# Reviewing a minibinder against the ribonuclease P protein

The binder covers a hydrophobic patch, bordered by lysines and arginines, on the ribonuclease P protein component of Chromobacterium violaceum. The 89-residue starting design meets this surface with its third helix and an acidic loop.

Target sequence: MSAYRFRRAHRLLKTDEFSSVFSLRQQRSNAFFQVFARPNGLDHARVGLVVGKKVAKRAVRRNYIKRCVREWFRLNQQGLDGVDYVVRAKTAFTREQRAEAVTALQALFAKLARCRASSSS

Starting binder: DELESVKQRLTFLREILAKFEEAGFSDEAGKELYAIVKAKYEKEGWDFEEFEYVSPEDGDGYSPSTILHINLMLSIRDLEERRDELLNQ

Backbone model:
């Protein structure tokens, strides 16, 4: 029943989608991540992931970071609706640092979720 | 002299972005301009890995136009921030 909670509908993939998010000044960052946000007018959130070679040279490491972010997003998506996000990793993290990195990610998303709330309230 | 190098990279990447826009952000232009950026970085001795915020080998499903656009926008943003830091020294 819940096997497809995070699929293609929740991904940013197209040039104009990324361009739209980057054009706004709504972003937050810390040592682990930079997160950009743009209201999207949909009933759900979408996320684009960016992990560069200066962060991790091997693709398996970049993919690990992306999977951690996707899993957090999948588990938390109800609080993220109505916004497109781009998540850029700034620092690779070890298994021992995963919880710290995910906590840092959560803090950035919480700050940016106000984009939807401020337009309604 | 780091400031001059940052300014040179910014000028070059903004020219590439303008050419990409003139080409309608097409996938064909994305492939061609990506190669031009790589060649320029190699010629100048600039670290091309700093430009690679996304890589086609990662299997994200991004088109060539999306790859170039993300790499340009984030590179320009980071270089502008570095320039401003250097100007405040």
């Amino acid at each position: 029943m819940s096997a497809y909670r995070f699929r293609r509908a929740h991904r940013l993939l197209k040039t104009d989608e990324f361009s739209s998010v980057f054009s706004l000044r709504q972003q937050r960052s810390n040592a682990f991540f930079q997160v950009f946000a743009r209201p999207n007018g949909l009933d759900h959130a979408r996320v684009g992931l960016v992990v560069g070679k200066k962060v991790a040279k091997r693709a398996v490491r970049r993919n690990y970071i992306k999977r951690c972010v996707r899993e957090w997003f999948r588990l938390n998506q109800q609080g993220l609706d109505g916004v497109d996000y781009v998540v850029r990793a700034k620092t690779a993290f070890t298994r021992e640092q995963r919880a710290e990195a995910v906590t840092a990610l959560q803090a950035l998303f919480a700050k940016l979720a106000r984009c939807r709330a401020s337009s309604s309230s | 002299d780091e400031l001059e190098s940052v300014k040179q990279r910014l000028t070059f990447l903004r020219e590439i972005l303008a050419k990409f826009e003139e080409a309608g952000f097409s996938d064909e232009a994305g492939k061609e301009l990506y190669a031009i950026v790589k060649a320029k970085y190699e010629k100048e001795g600039w670290d091309f890995e700093e430009f690679e915020y996304v890589s086609p080998e990662d299997g994200d499903g991004y088109s060539p136009s999306t790859i170039l656009h993300i790499n340009l926008m984030l590179s320009i943003r980071d270089l502008e921030e570095r320039r401003d830091e250097l100007l405040n020294q």

All structures and binding effects described here are computed predictions, not laboratory measurements. Each variant is built on the best design so far, the incumbent, and compared with it.

## Serine 63 to leucine

Binder Ser63, in the loop, grazes target Thr15. With leucine here, the binder is predicted to bind less strongly. Leu63 finds no steady partner, and the third helix loses contacts with target Phe22 and Phe36, suggesting that the larger side chain disturbs its seating. Serine stays.

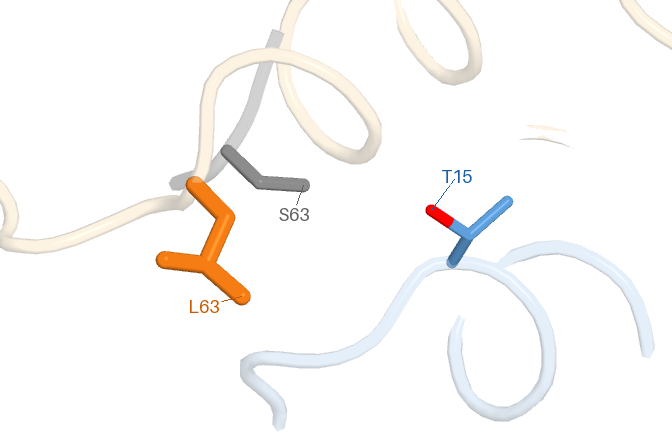
Serine 63 to leucine near target Thr15, with the old side chain gray, the new one orange and target residues blue. Dashes in these pictures mark polar contacts in a single prediction; the text counts only contacts that most of the models share.

## Methionine 73 to histidine

Binder Met73, in the third helix, rests against target Phe22. Predicted affinity improves, and the swap is carried forward. His73 meets the same residue, so the contacts do not explain the gain.

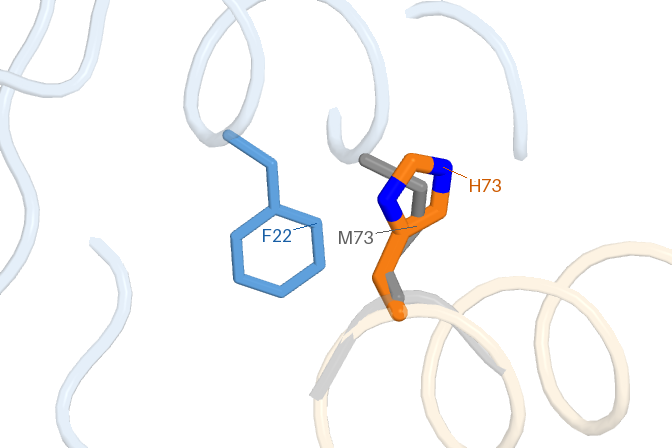
Methionine 73 to histidine beside target Phe22.

## Glutamate 49 to aspartate, glutamate 52 to threonine, tyrosine 62 to isoleucine

In the binder's loop, Glu49 and Glu52 form salt bridges with target Lys57 and Lys53, respectively. Binder Tyr62 lies against target Leu13 and Phe18 and hydrogen-bonds to the Leu49 backbone. The modelled variant binds about as before and is set aside. Asp49 keeps its bridge, Thr52 does not, and Ile62 makes only glancing contact. New contacts from binder Tyr53 to target Val50 and Val51 may compensate.

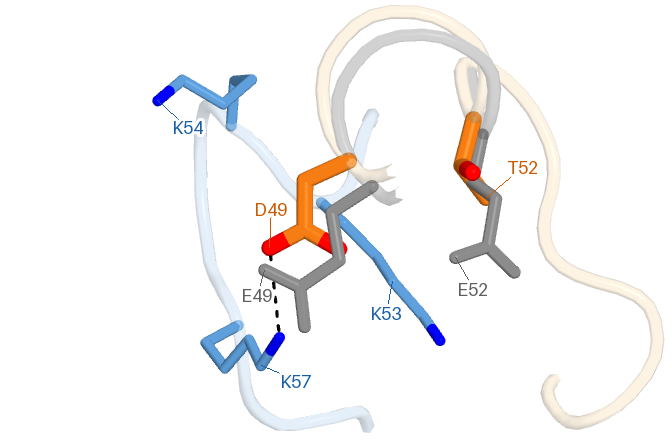
Glutamate 49 to aspartate and glutamate 52 to threonine, with target Lys53, Lys54 and Lys57.

## Tyrosine 53 to histidine, glutamate 57 to aspartate, arginine 77 to isoleucine

Binder loop residue Tyr53 contacts target Gly52 and Arg88, while Glu57 pairs with target Lys53 and Arg62. On the third helix, Arg77 touches target Phe36 near Arg25. These swaps leave predicted binding neither tighter nor looser, so the incumbent stands. His53 hydrogen-bonds to target Arg88 and Ile77 removes a like-charge pairing, perhaps offsetting the salt bridges that the shorter Asp57 loses.

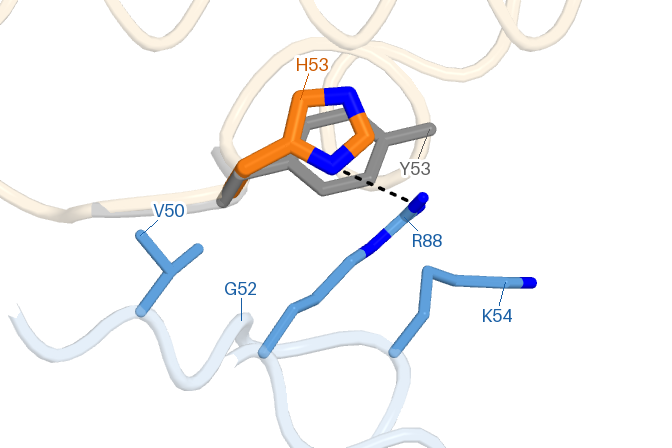
Tyrosine 53 to histidine, with target Gly52 and Arg88.

## Arginine 77 to isoleucine

Binder Arg77 leans on target Phe36, with its positive charge close to target Arg25. Given this swap alone, the binder is expected to bind about as strongly. Ile77 packs against both, but binder Asp60 loses its bridge to target Arg70, possibly cancelling any benefit. Arginine stays.

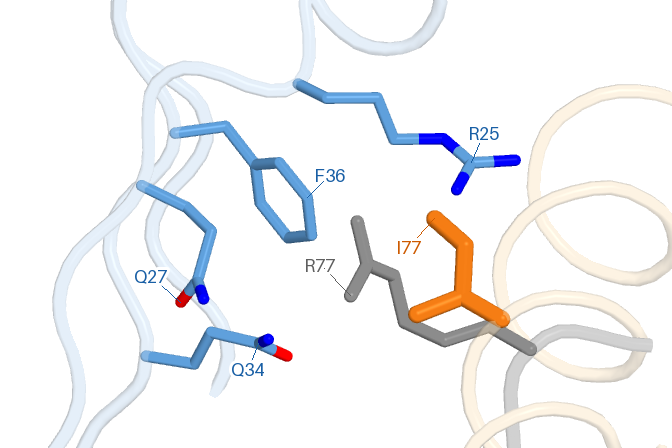
Arginine 77 to isoleucine, with target Arg25 and Phe36.

## Glutamate 49 to tryptophan, tyrosine 62 to threonine, isoleucine 70 to methionine

Binder Glu49 pairs with target Lys57, while Tyr62 and third-helix Ile70 share target Phe18. Predicted affinity falls sharply, and the variant is dropped. Trp49 cannot form the salt bridge, and Thr62 loses the tyrosine's packing and hydrogen bond, although Met70 reaches target Val50. The loop losses are plausible causes, but no swap is isolated.

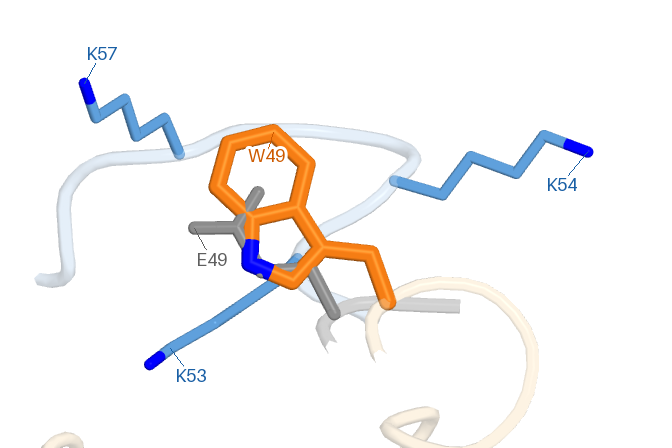
Glutamate 49 to tryptophan, with target Lys53, Lys54 and Lys57.

## Histidine 69 to leucine

Binder His69, in the third helix, sits against target Thr15 and Ser19. With leucine, the design is predicted to bind more readily and becomes the incumbent. Leu69 keeps both contacts and adds target Phe18. A nonpolar side chain probably suits this edge of the hydrophobic patch better than a polar ring.

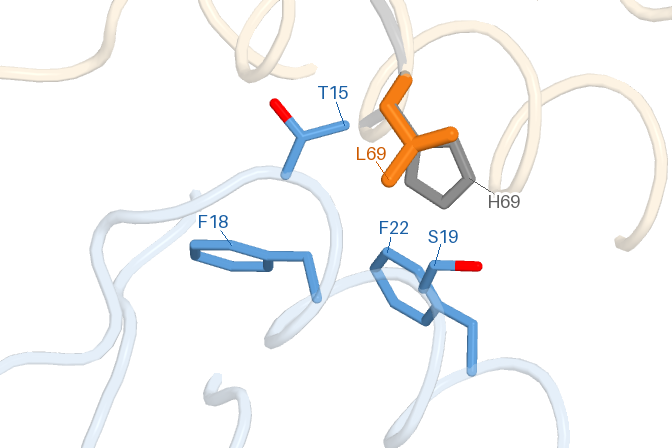
Histidine 69 to leucine, with target Thr15, Phe18 and Ser19.

## Glycine 61 to tryptophan, tyrosine 62 to phenylalanine, threonine 66 to serine

In the binder's loop, Gly61 skims target Leu13, and Tyr62 bonds to the target's Leu49 backbone. Third-helix Thr66 hydrogen-bonds to target Leu13 and Thr15 and touches Phe18. Together the swaps make a far looser binder in the prediction and are discarded. Phe62 keeps its packing without the hydrogen bond, Ser66 keeps its hydrogen bonds without the packing, and Trp61 makes little contact. The missing hydroxyl, the missing methyl or the loss of glycine's flexibility could each contribute.

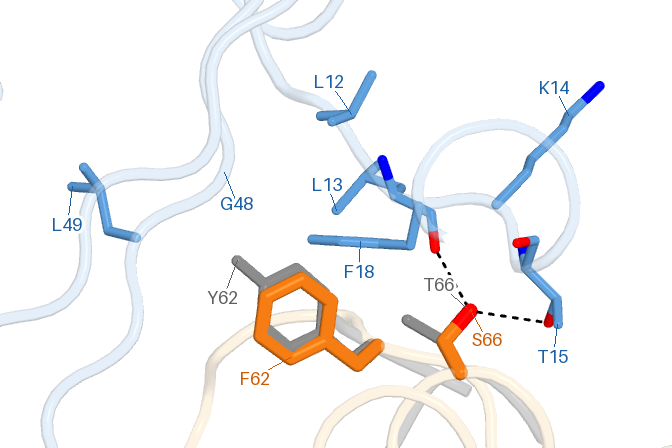
Threonine 66 to serine and tyrosine 62 to phenylalanine, with target Leu13, Thr15, Phe18 and Leu49.

## Tyrosine 53 to glycine

Binder Tyr53 lies against target Arg88 and shares a backbone hydrogen bond with target Gly52. Without the side chain, the binder is predicted to bind about as strongly. Gly53 bonds to the target's Lys53 backbone instead, suggesting that the ring is dispensable. The incumbent is unchanged.

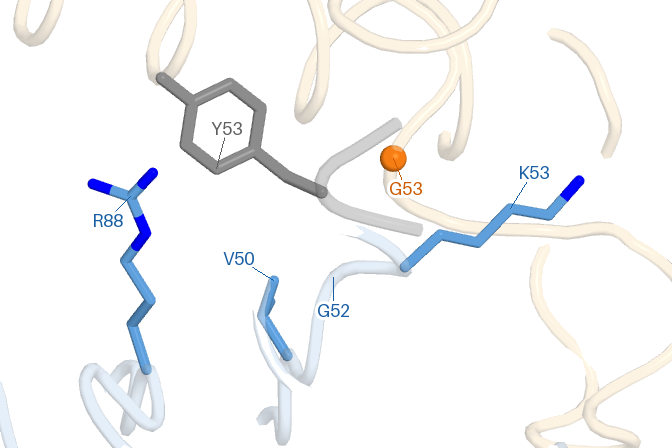
Tyrosine 53 to glycine, with target Gly52, Lys53 and Arg88.

## Leucine 69 to valine

Binder Leu69 touches target Thr15, Phe18 and Ser19. Computed affinity improves, and valine is kept. Val69 gives up target Phe18, while binder Phe20 gains target Thr15 and binder Phe25 gains target Asp16 and Ser19. A smaller nonpolar residue may let these rings settle closer, though the same contacts appear in the preceding variant without benefit.

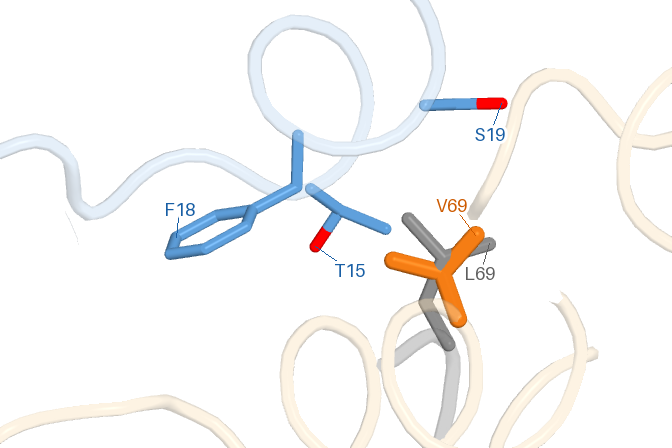
Leucine 69 to valine, with target Thr15, Phe18 and Ser19.

## Tyrosine 62 to valine

Binder Tyr62 covers target Leu13 and Phe18 and bonds to the Leu49 backbone. The modelled variant binds less readily, so tyrosine stays. Val62 retains both packing partners but loses the hydrogen bond. That bond and the ring's bulk probably help, although the earlier isoleucine variant suggests that other loop changes can offset their loss.

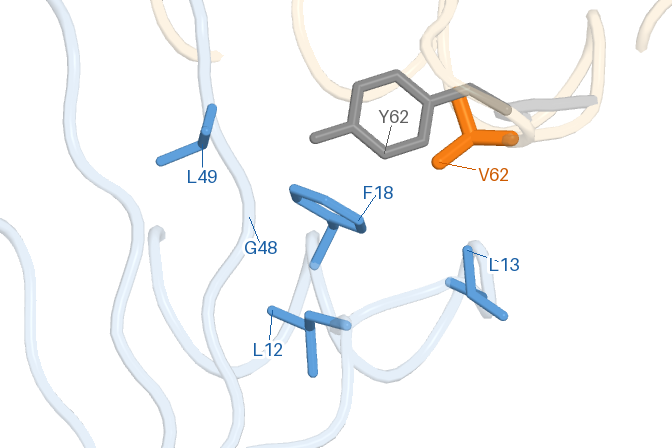
Tyrosine 62 to valine, with target Leu13, Phe18 and Leu49.

## Glutamate 21 to lysine, tyrosine 53 to leucine, arginine 77 to isoleucine

Binder Glu21, in the first helix, just reaches target Ser19. Tyr53 contacts target Gly52, Lys54 and Arg88, and Arg77 meets target Phe22, Arg25 and Phe36. The swaps yield a slightly tighter predicted binder, and all three carry forward. Lys21 hydrogen-bonds to target Ser23, Leu53 makes only light contact, and Ile77 rests on target Arg25 and Phe36. The new bond and reduced charge repulsion may help, but credit cannot be assigned, and Ile77 alone is neutral in an earlier design.

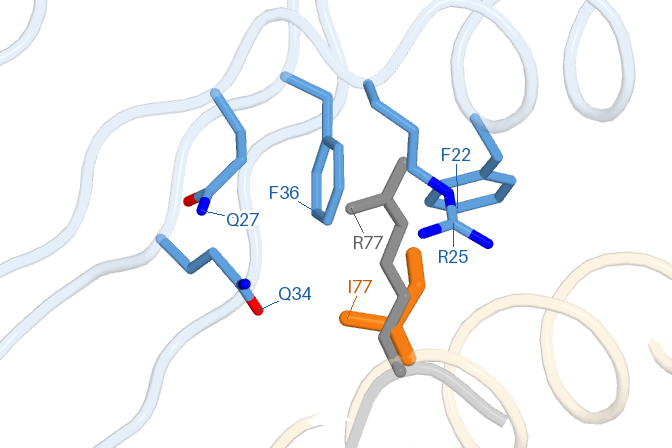
Arginine 77 to isoleucine, with target Phe22, Arg25 and Phe36.

## Phenylalanine 20 to methionine, aspartate 60 to tyrosine, isoleucine 77 to glycine

Binder Phe20, in the first helix, touches target Thr15. Loop residue Asp60 bridges to target Lys66 and Arg70, and Ile77 covers target Arg25 and Phe36. So edited, the binder is expected to bind less strongly, and the incumbent stands. Met20 and Gly77 have no lasting target contacts, and Tyr60 loses the bridges. Lost packing, lost charge pairing or a helix loosened by glycine could be responsible.

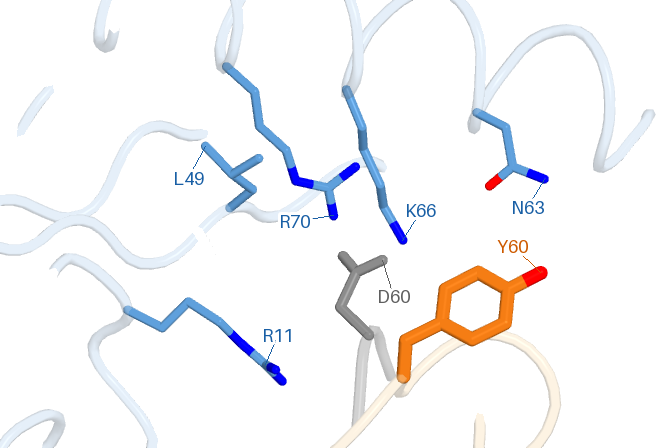
Aspartate 60 to tyrosine, with target Arg11, Asn63, Lys66 and Arg70.

## Leucine 53 to glutamine

Binder Leu53 brushes target Val51, Gly52, Lys53 and Arg88. Predicted affinity is essentially unaltered, so leucine remains. Gln53 hydrogen-bonds to target Arg88 and the Lys53 backbone, but loop salt bridges disappear elsewhere, suggesting an even trade.

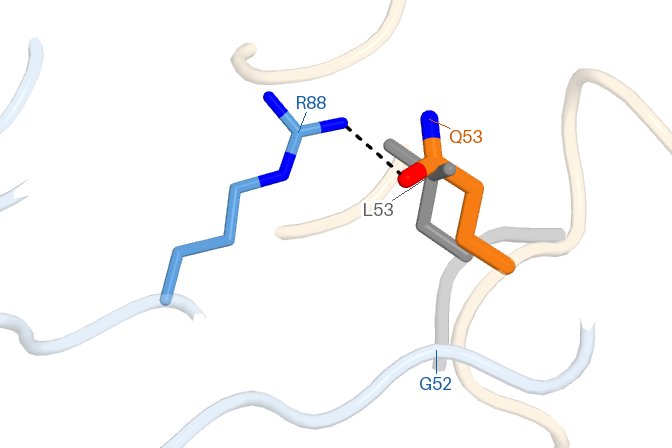
Leucine 53 to glutamine, with target Gly52 and Arg88.

## Aspartate 60 to phenylalanine

Binder Asp60 pairs with target Lys66 and Arg70, and its backbone bonds to target Arg11. The variant is computed to bind much as before and is not adopted. Phe60 only grazes those residues, so these salt bridges seem dispensable, perhaps because water competes for exposed charges.

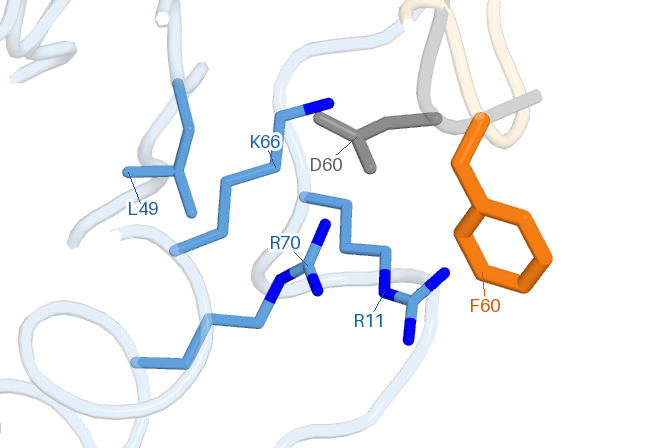
Aspartate 60 to phenylalanine, with target Arg11, Lys66 and Arg70.

## Aspartate 60 to glutamate

Binder Asp60 sits among target Arg11, Lys66 and Arg70. Lengthening it leaves the modelled binder neither tighter nor looser, and aspartate stays. Glu60 preserves the contacts and adds a bridge to target Arg11, again suggesting that charge pairing here contributes little.

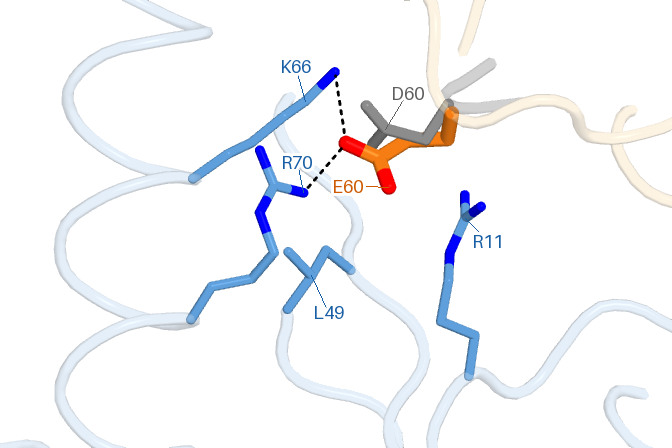
Aspartate 60 to glutamate, with target Arg11, Lys66 and Arg70.

## Histidine 73 to asparagine

Binder His73 now lies against target Ser19, Phe22 and Ser23, hydrogen-bonding to Ser19. With asparagine, the binder is predicted to bind about as strongly. Asn73 keeps only target Phe22, so the serine contacts appear optional. Histidine remains.

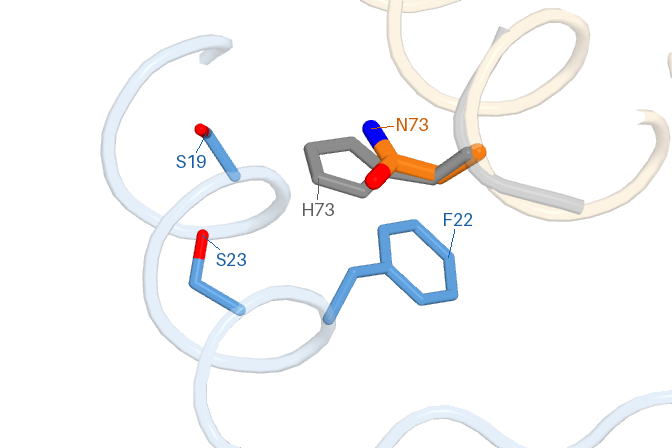
Histidine 73 to asparagine, with target Ser19, Phe22 and Ser23.

## Histidine 73 to methionine

This swap restores the starting residue where binder His73 meets target Ser19, Phe22 and Ser23. Computed affinity is about the same, and the incumbent holds. Met73 touches target Ser19 and Phe22 without a hydrogen bond. Histidine's earlier advantage may depend on surroundings that have since changed.

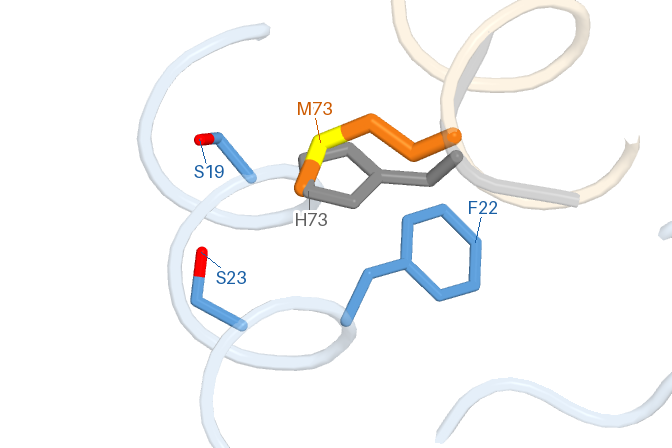
Histidine 73 to methionine, with target Ser19, Phe22 and Ser23.

## Histidine 73 to isoleucine

A branched hydrocarbon replaces the binder ring that spans target Ser19, Phe22 and Ser23. The variant is expected to bind much as before, so histidine is retained. Ile73 rests on target Ser19 and Phe22. Every residue tried here reaches that phenylalanine, which may be all the position now requires.

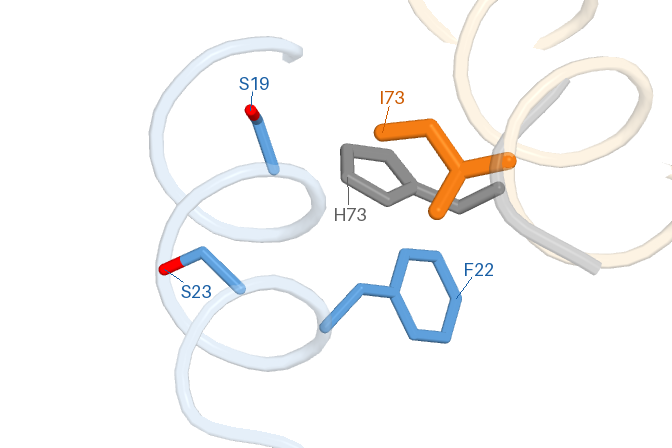
Histidine 73 to isoleucine, with target Ser19, Phe22 and Ser23.

## The resulting design and the target's preferences

The best design combines glutamate 21 to lysine, tyrosine 53 to leucine, histidine 69 to valine, methionine 73 to histidine and arginine 77 to isoleucine. It is predicted to bind far better than the start, with a confidently modelled interface.

Final binder: DELESVKQRLTFLREILAKFKEAGFSDEAGKELYAIVKAKYEKEGWDFEEFELVSPEDGDGYSPSTILVINLHLSIIDLEERRDELLNQ

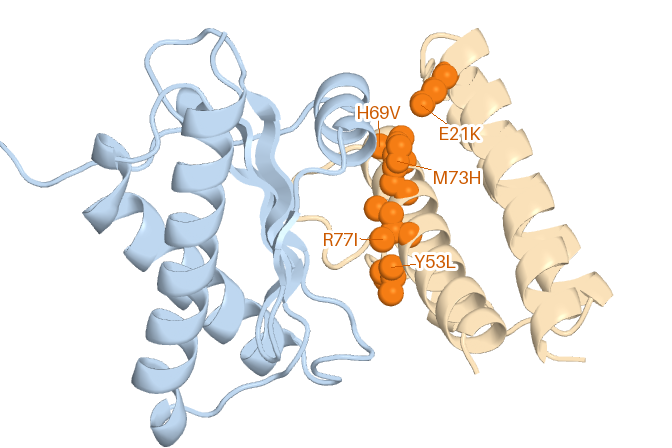
The final complex, with the target pale blue, the binder pale orange and side chains that differ from the start as orange spheres.

The predictions favor a binder helix that lays nonpolar Ile70 and Leu74 across target Phe18, Phe22, Phe36 and Val50, though neither position is tested alone. Binder position 69 gives the clearest preference, for a small nonpolar side chain beside target Thr15: valine over leucine, and leucine over histidine. Binder Tyr62 and Thr66 each combine packing with hydrogen bonds to the target backbone and are worth keeping, with the more direct evidence for tyrosine.

An acidic loop complements the target's basic rim, but extra bonds at binder positions 53 and 60 bring no predicted gain. Those positions, like 73, accept varied side chains, and 77 takes arginine or isoleucine against target Phe36. The predictions argue against leucine at binder position 63, valine at 62, changing 61, 62 and 66 together, and stripping contacts from 20, 60 and 77 at once.